Student: The target is coenzyme F420-dependent N5,N10-methylene tetrahydromethanopterin reductase-like protein from Actinomycetes.

Target sequence: MVSGVSSPKKIAAAARELVDLAAEYGRPTPGITVSVSPGLGDLPTSLLDAQVRSLTEYGMTEDEARQALVTGSSAQAAERFAELAEAGATRIIGMPFTEDRFRQSELLAEAARLVT

Starting minibinder: PPSKKYRVLNLSFPFKSSGKPTPITLTFVYPSDDDDEEDEELARVFEEELSDDDDSTFEVEEFEV

Modelled complex:
Amino acid sequence: MVSGVSSPKKIAAAARELVDLAAEYGRPTPGITVSVSPGLGDLPTSLLDAQVRSLTEYGMTEDEARQALVTGSSAQAAERFAELAEAGATRIIGMPFTEDRFRQSELLAEAARLVT
Amino acid sequence: PPSKKYRVLNLSFPFKSSGKPTPITLTFVYPSDDDDEEDEELARVFEEELSDDDDSTFEVEEFEV
């Protein structure tokens, strides 16, 4: 698992290492799970900043926390998911940080459709 | 009485950015409560949006603490 960052370069390096380890043990290459912090739609900047602060209290730098946020439109989220997948991620996981669960589900489902 | 539950929505599909499909899973975790109708509606949103995809799968899992 790649900790603390949704960086395509770190994902690709981890994927290479996992291929080598799996081959050494004669097993299929395990997947790479990348964590994100989704909050799609037109959200106030204060909400986005609060989520960044929460992540930095967890030990991330501000740049790392902002990179972990998946915000904006469903199309922008889909581009981010595709970027992570191209780098080697096989699972992208996150808990939406907004309270509007139905709106987030609609926006995230649309983003997933755009990736597929 | 309510318990801590989490609803996990998994959508798996082949990702084709470079011509070789690679399976990828998008996983969204929601805190769940005793209202099963809300959880079913969240799952329905994903099913309706993705119903035309022929290579996608969708699963719902629940964790209880």
């Amino acid at each position: 698992m790649v900790s603390g960052v949704s960086s395509p370069k770190k994902i690709a390096a981890a994927a290479r290492e996992l291929v080598d380890l799996a081959a050494e043990y004669g097993r299929p290459t395990p997947g790479i799970t990348v964590s994100v912090s989704p909050g799609l739609g037109d959200l106030p900047t204060s909400l986005l900043d609060a989520q960044v602060r929460s992540l930095t209290e967890y030990g991330m730098t501000e740049d790392e926390a902002r990179q972990a946020l998946v915000t904006g439109s469903s199309a922008q989220a889909a581009e981010r998911f595709a970027e992570l997948a191209e780098a080697g991620a096989t699972r992208i996981i996150g808990m939406p940080f907004t309270e509007d669960r139905f709106r987030q589900s609609e926006l995230l489902a649309e983003a997933a459709r755009l990736v597929t | 009485p309510p318990s801590k539950k989490y609803r996990v929505l998994n959508l798996s599909f082949p990702f084709k950015s470079s011509g070789k499909p690679t399976p990828i899973t998008l996983t969204f975790v929601y805190p769940s409560d005793d209202d099963d109708e809300e959880d079913e509606e969240l799952a329905r949103v994903f099913e309706e949006e993705l119903s035309d995809d022929d290579d996608s799968t969708f699963e719902v899992e629940e964790f209880e603490v």

Tutor: All structures and binding effects here are predictions, not measurements.

Student: What does Tyr6Phe/Phe13Gln do to the binder?

Tutor: It ranks worse. In the binder's first strand, Tyr6 grazes target Met95 and Phe13 rests against target Val115 and Thr116. The variant cannot be placed reliably, so losing Phe13's hydrophobic contact is only a possible cause.

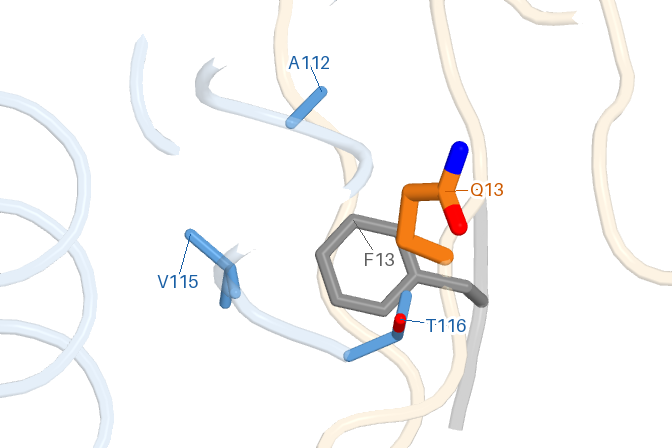
Phe13Gln beside target Ala112, Val115 and Thr116, with the old side chain gray, the new one orange and target residues blue. Throughout, dashed lines are the polar contacts of just the one model drawn; the text counts only contacts that most of the models share.

Student: And Asn10Tyr, in that strand?

Tutor: Computed binding goes down. Asn10 hydrogen-bonds to target Arg91. A bulky ring may not fit there, though the variant's binding position is uncertain.

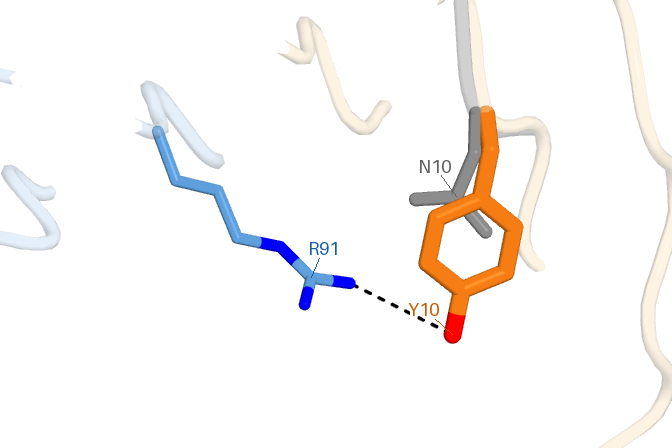
Asn10Tyr beside target Arg91.

Student: What about Glu49Ala, in the binder's helix?

Tutor: This swap is predicted to boost binding, and it enters the parent sequence. Glu49 touches target Ala109 and Glu110 and forms a salt bridge with Arg113; alanine keeps only Ala109. Perhaps removing a negative charge near Glu110 outweighs losing the bridge.

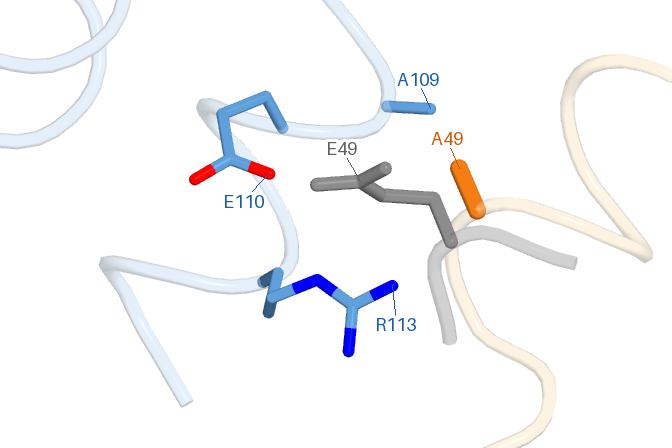
Glu49Ala with target Ala109, Glu110 and Arg113.

Student: How does Tyr30Phe fare, in the second strand?

Tutor: It ranks about the same, so the parent sequence stays. Both rings lie against target Pro96 and Arg101. The hydrogen bond to target Ser105 becomes a simple contact, suggesting that the hydroxyl adds little.

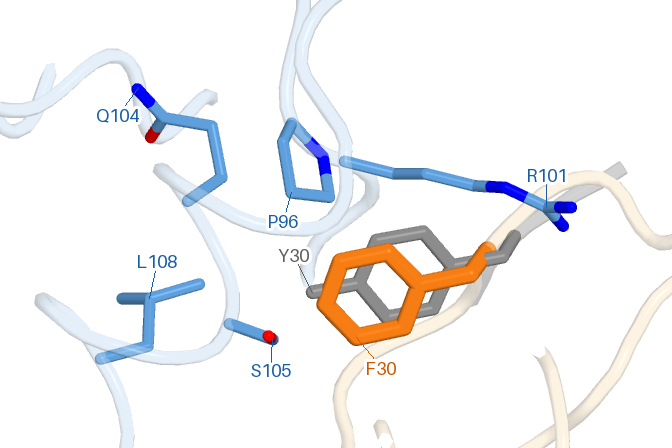
Tyr30Phe with target Pro96, Arg101, Gln104, Ser105 and Leu108.

Student: Suppose the swap is Asn10Asp?

Tutor: The modelled interaction gets weaker. The hydrogen bond to target Arg91 becomes a salt bridge, while binder Val29 loses contact with target Met95. Since tyrosine also ranks lower, this position seems to prefer a small, neutral amide.

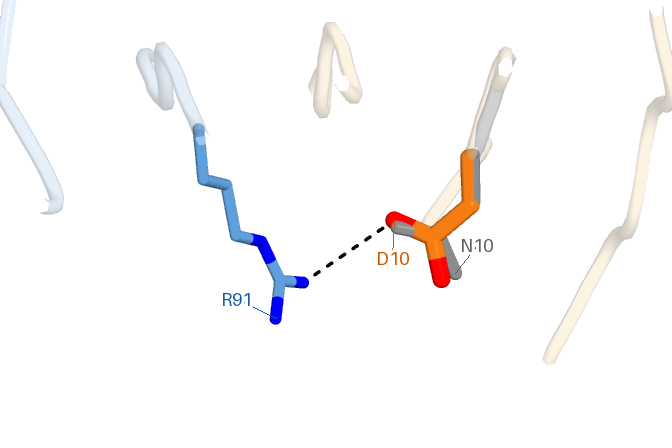
Asn10Asp next to target Arg91.

Student: And Phe15Tyr, in the first strand?

Tutor: It is predicted to diminish binding. The ring keeps target Ala82, Ala85, Glu86 and Val115 and adds a hydrogen bond to Glu86, while target Met95 trades binder Val29 for Pro31. That bond may not repay the cost of pulling a hydroxyl out of water.

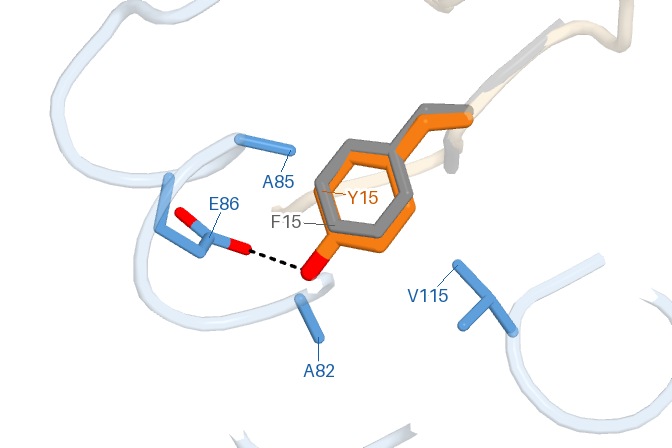
Phe15Tyr among target Ala82, Ala85, Glu86 and Val115.

Student: What happens with Glu41Arg/Leu50Ile, both in the helix?

Tutor: Computed binding goes up sharply, and both swaps join the parent sequence. Residue 41 touches target Phe102 either way, while residue 50 goes from brushing target Arg113 to brushing Thr116. Arginine can interact favorably with aromatic rings, but these contacts neither explain so large a gain nor show which swap supplies it.

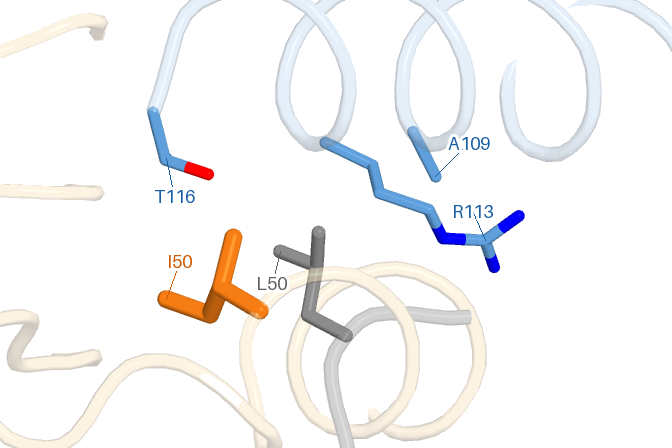
Leu50Ile near target Ala109, Arg113 and Thr116.

Student: Then Leu26Ala/Arg41Met?

Tutor: That ranks far worse, with no dependable placement on the target. In the parent sequence, second-strand Leu26 nestles among target Phe81, Ile92 and Ala112, and Arg41 meets target Phe102. Alanine could leave a hydrophobic cavity, but the loss of arginine may matter too.

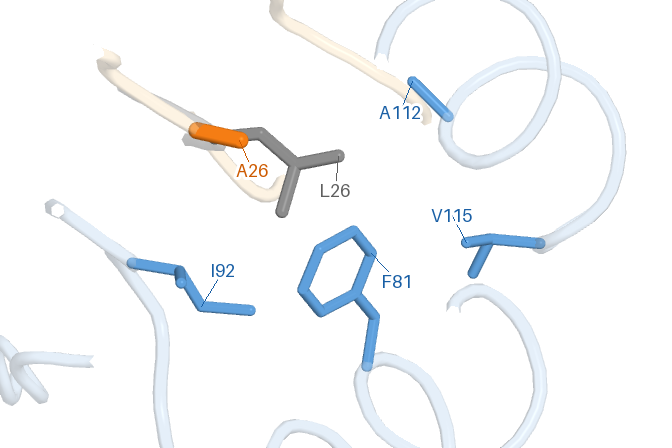
Leu26Ala with target Phe81, Ile92, Ala112 and Val115.

Student: What if the next step is Ala49Glu?

Tutor: The modelled interaction gets much weaker. Glutamate keeps the contact with target Ala109 and restores the salt bridge to Arg113. Both directions of this swap favor alanine, so the bridge apparently fails to offset the cost of a long, charged side chain here.

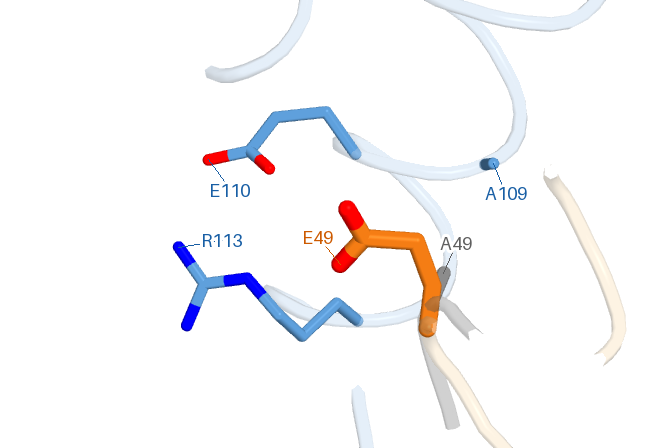
Ala49Glu with target Ala109, Glu110 and Arg113.

Student: And Asp53Asn, in the loop after the helix?

Tutor: Computed binding is essentially unchanged, and Asp53 stays. Either side chain only skims target Thr116, so the charge probably matters little.

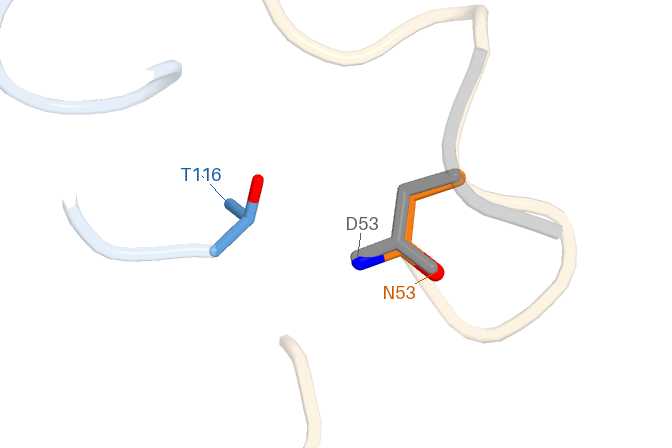
Asp53Asn near target Thr116.

Student: How about Thr27Ser, in the second strand?

Tutor: It ranks better and becomes the parent sequence. Serine keeps the hydrogen bond to target Arg91, the contact with Ile93 and the backbone bonds to Ile92 and Gly94. Binder Val29 gains contact with Gly94, and binder Glu61 forms a salt bridge with Arg91. Dropping a methyl group may let the paired strands settle together.

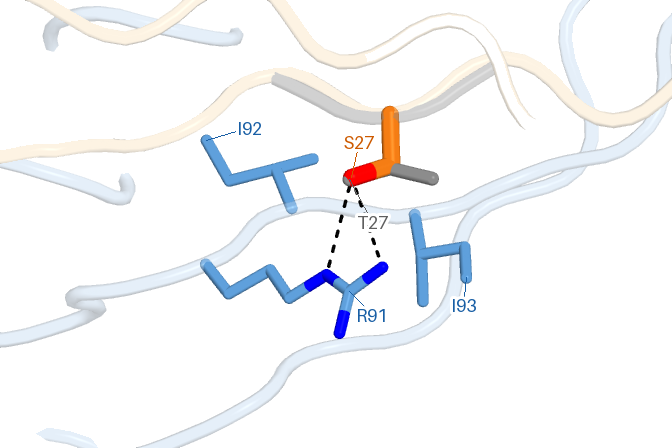
Thr27Ser beside target Arg91, Ile92 and Ile93.

Student: What does Tyr30Phe/Glu38Asp do?

Tutor: The pair is predicted to boost binding, and both swaps carry forward. Phe30 again touches target Pro96, Arg101 and Ser105, without the hydrogen bond. In the helix, Glu38 has no lasting contact at this stage, whereas Asp38 forms a salt bridge with target Arg101 and touches Phe102. The gain comes despite binder Ser17 and Val45 losing target Glu86 and Ser105, respectively. Tyr30Phe alone is neutral in an earlier parent sequence, which points toward Asp38, though that swap is never tried alone.

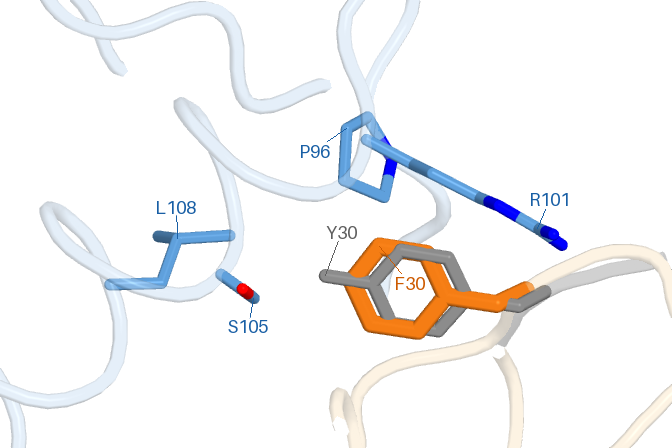
Tyr30Phe with target Pro96, Arg101, Ser105 and Leu108.

Student: And Ile24Val, in the second strand?

Tutor: The ranking holds steady, and Ile24 remains. Valine keeps target Ala85 and Thr90 but no longer reaches Ile92. Binder Phe15 and Thr25 also lose touch with target Val115 and Arg91, respectively, so some loosening seems tolerable.

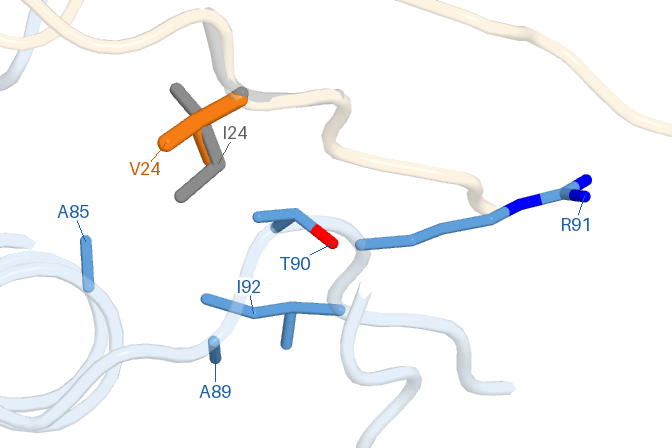
Ile24Val with target Ala85, Ala89, Thr90, Arg91 and Ile92.

Student: What comes of Ser17Asp/Asp39Glu?

Tutor: Computed binding goes down. Loop residue Ser17 has only slight contact with target Glu86, and aspartate puts a like charge against it. In the helix, Glu39 loses Asp39's faint contact with target Arg101. Repulsion is a plausible cause, but the swaps are not separated.

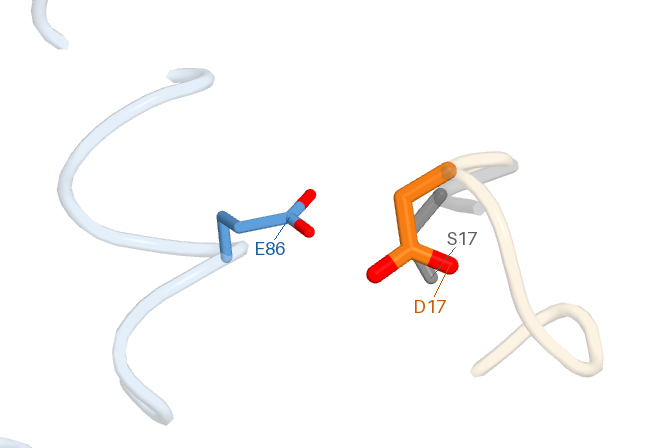
Ser17Asp beside target Glu86.

Student: And Lys20Arg, in the same loop as Ser17?

Tutor: The modelled interaction is about as strong, so Lys20 stays. Neither side chain holds on to the target. Binder Ser17 regains a hydrogen bond to target Glu86, without evident benefit.

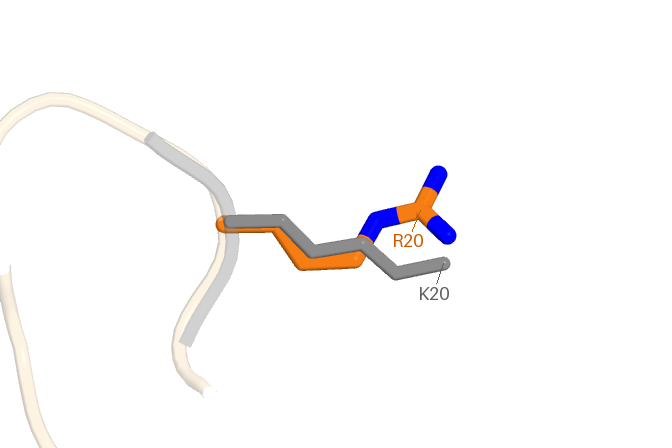
Lys20Arg, with no target residue close enough to draw.

Student: How does Phe15Leu/Phe30Ile compare?

Tutor: It ranks worse. Leu15 keeps target Ala82 and Val115 but loses Ala85 and Glu86, while Ile30 keeps target Pro96 and Arg101 but loses Ser105. Binder Ile50 gains contact with target Thr116, yet the smaller side chains probably cover too little surface at one or both sites.

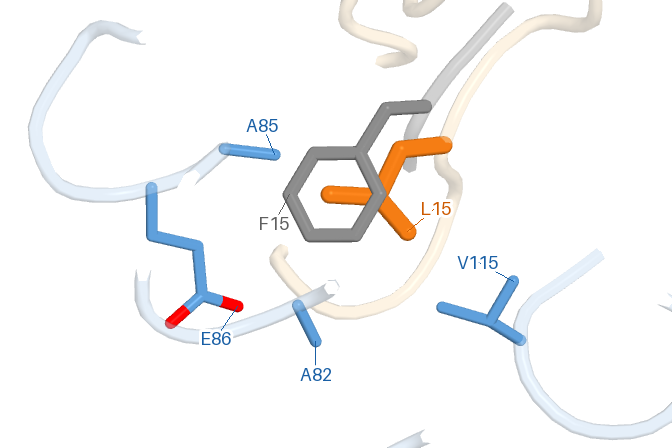
Phe15Leu among target Ala82, Ala85, Glu86 and Val115.

Student: What about Val29Leu, in the second strand?

Tutor: It is predicted to diminish binding. Leucine keeps the backbone bond to target Gly94 and the contact with Met95, but no longer fits snugly against Ile93 and Gly94. Met95 also trades binder Tyr6 for Pro31. Valine, branched close to the backbone, probably suits this strand better.

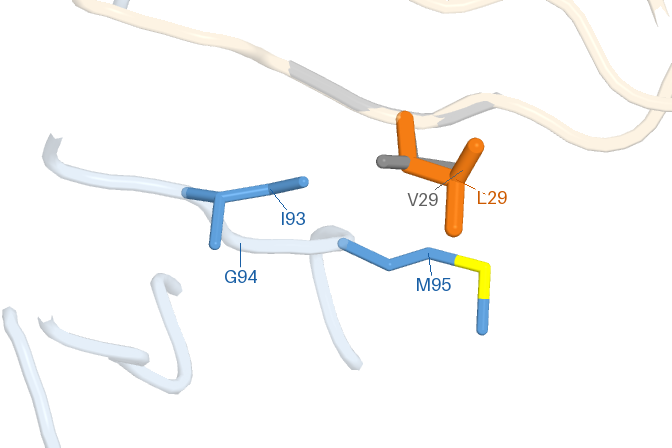
Val29Leu with target Ile93, Gly94 and Met95.

Student: Which design comes out best overall?

Tutor: The parent sequence carrying Thr27Ser/Tyr30Phe/Glu38Asp/Glu41Arg/Glu49Ala/Leu50Ile. It ranks far better than the start, and its interface is predicted with confidence.

Final sequence: PPSKKYRVLNLSFPFKSSGKPTPITLSFVFPSDDDDEDDERLARVFEEAISDDDDSTFEVEEFEV

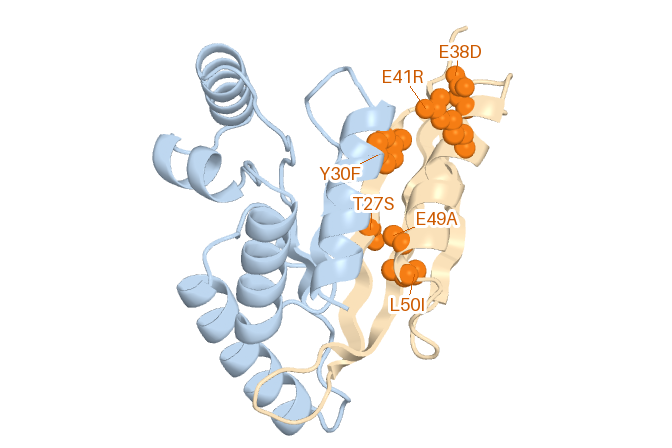
The final complex, with the target pale blue, the binder pale orange and side chains that differ from the start as orange spheres.

Student: So what does this target want from a binder?

Tutor: The predictions favor a strand whose backbone, at binder positions 25, 27 and 29, pairs with the target from Thr90 to Gly94. Small Ser27 and branched Val29 suit that strand, with neutral Asn10 alongside meeting target Arg91. Hydrophobic binder residues Phe13, Phe15, Ile24, Leu26, Phe28 and Phe46 cover the target's neighboring helices, and a ring at 30 lies against target Pro96 and Arg101.

On the binder's helix, they favor small Ala49 against target Ala109, Asp38 near target Arg101, and Arg41 at target Phe102 together with Ile50, though only Ala49's benefit is isolated. They disfavor glutamate at 49, tyrosine or aspartate at 10, tyrosine at 15 and leucine at 29. More tentatively, they argue against shrinking the large hydrophobic side chains or placing an acid beside target Glu86. An added salt bridge or hydrogen bond does not by itself ensure stronger predicted binding.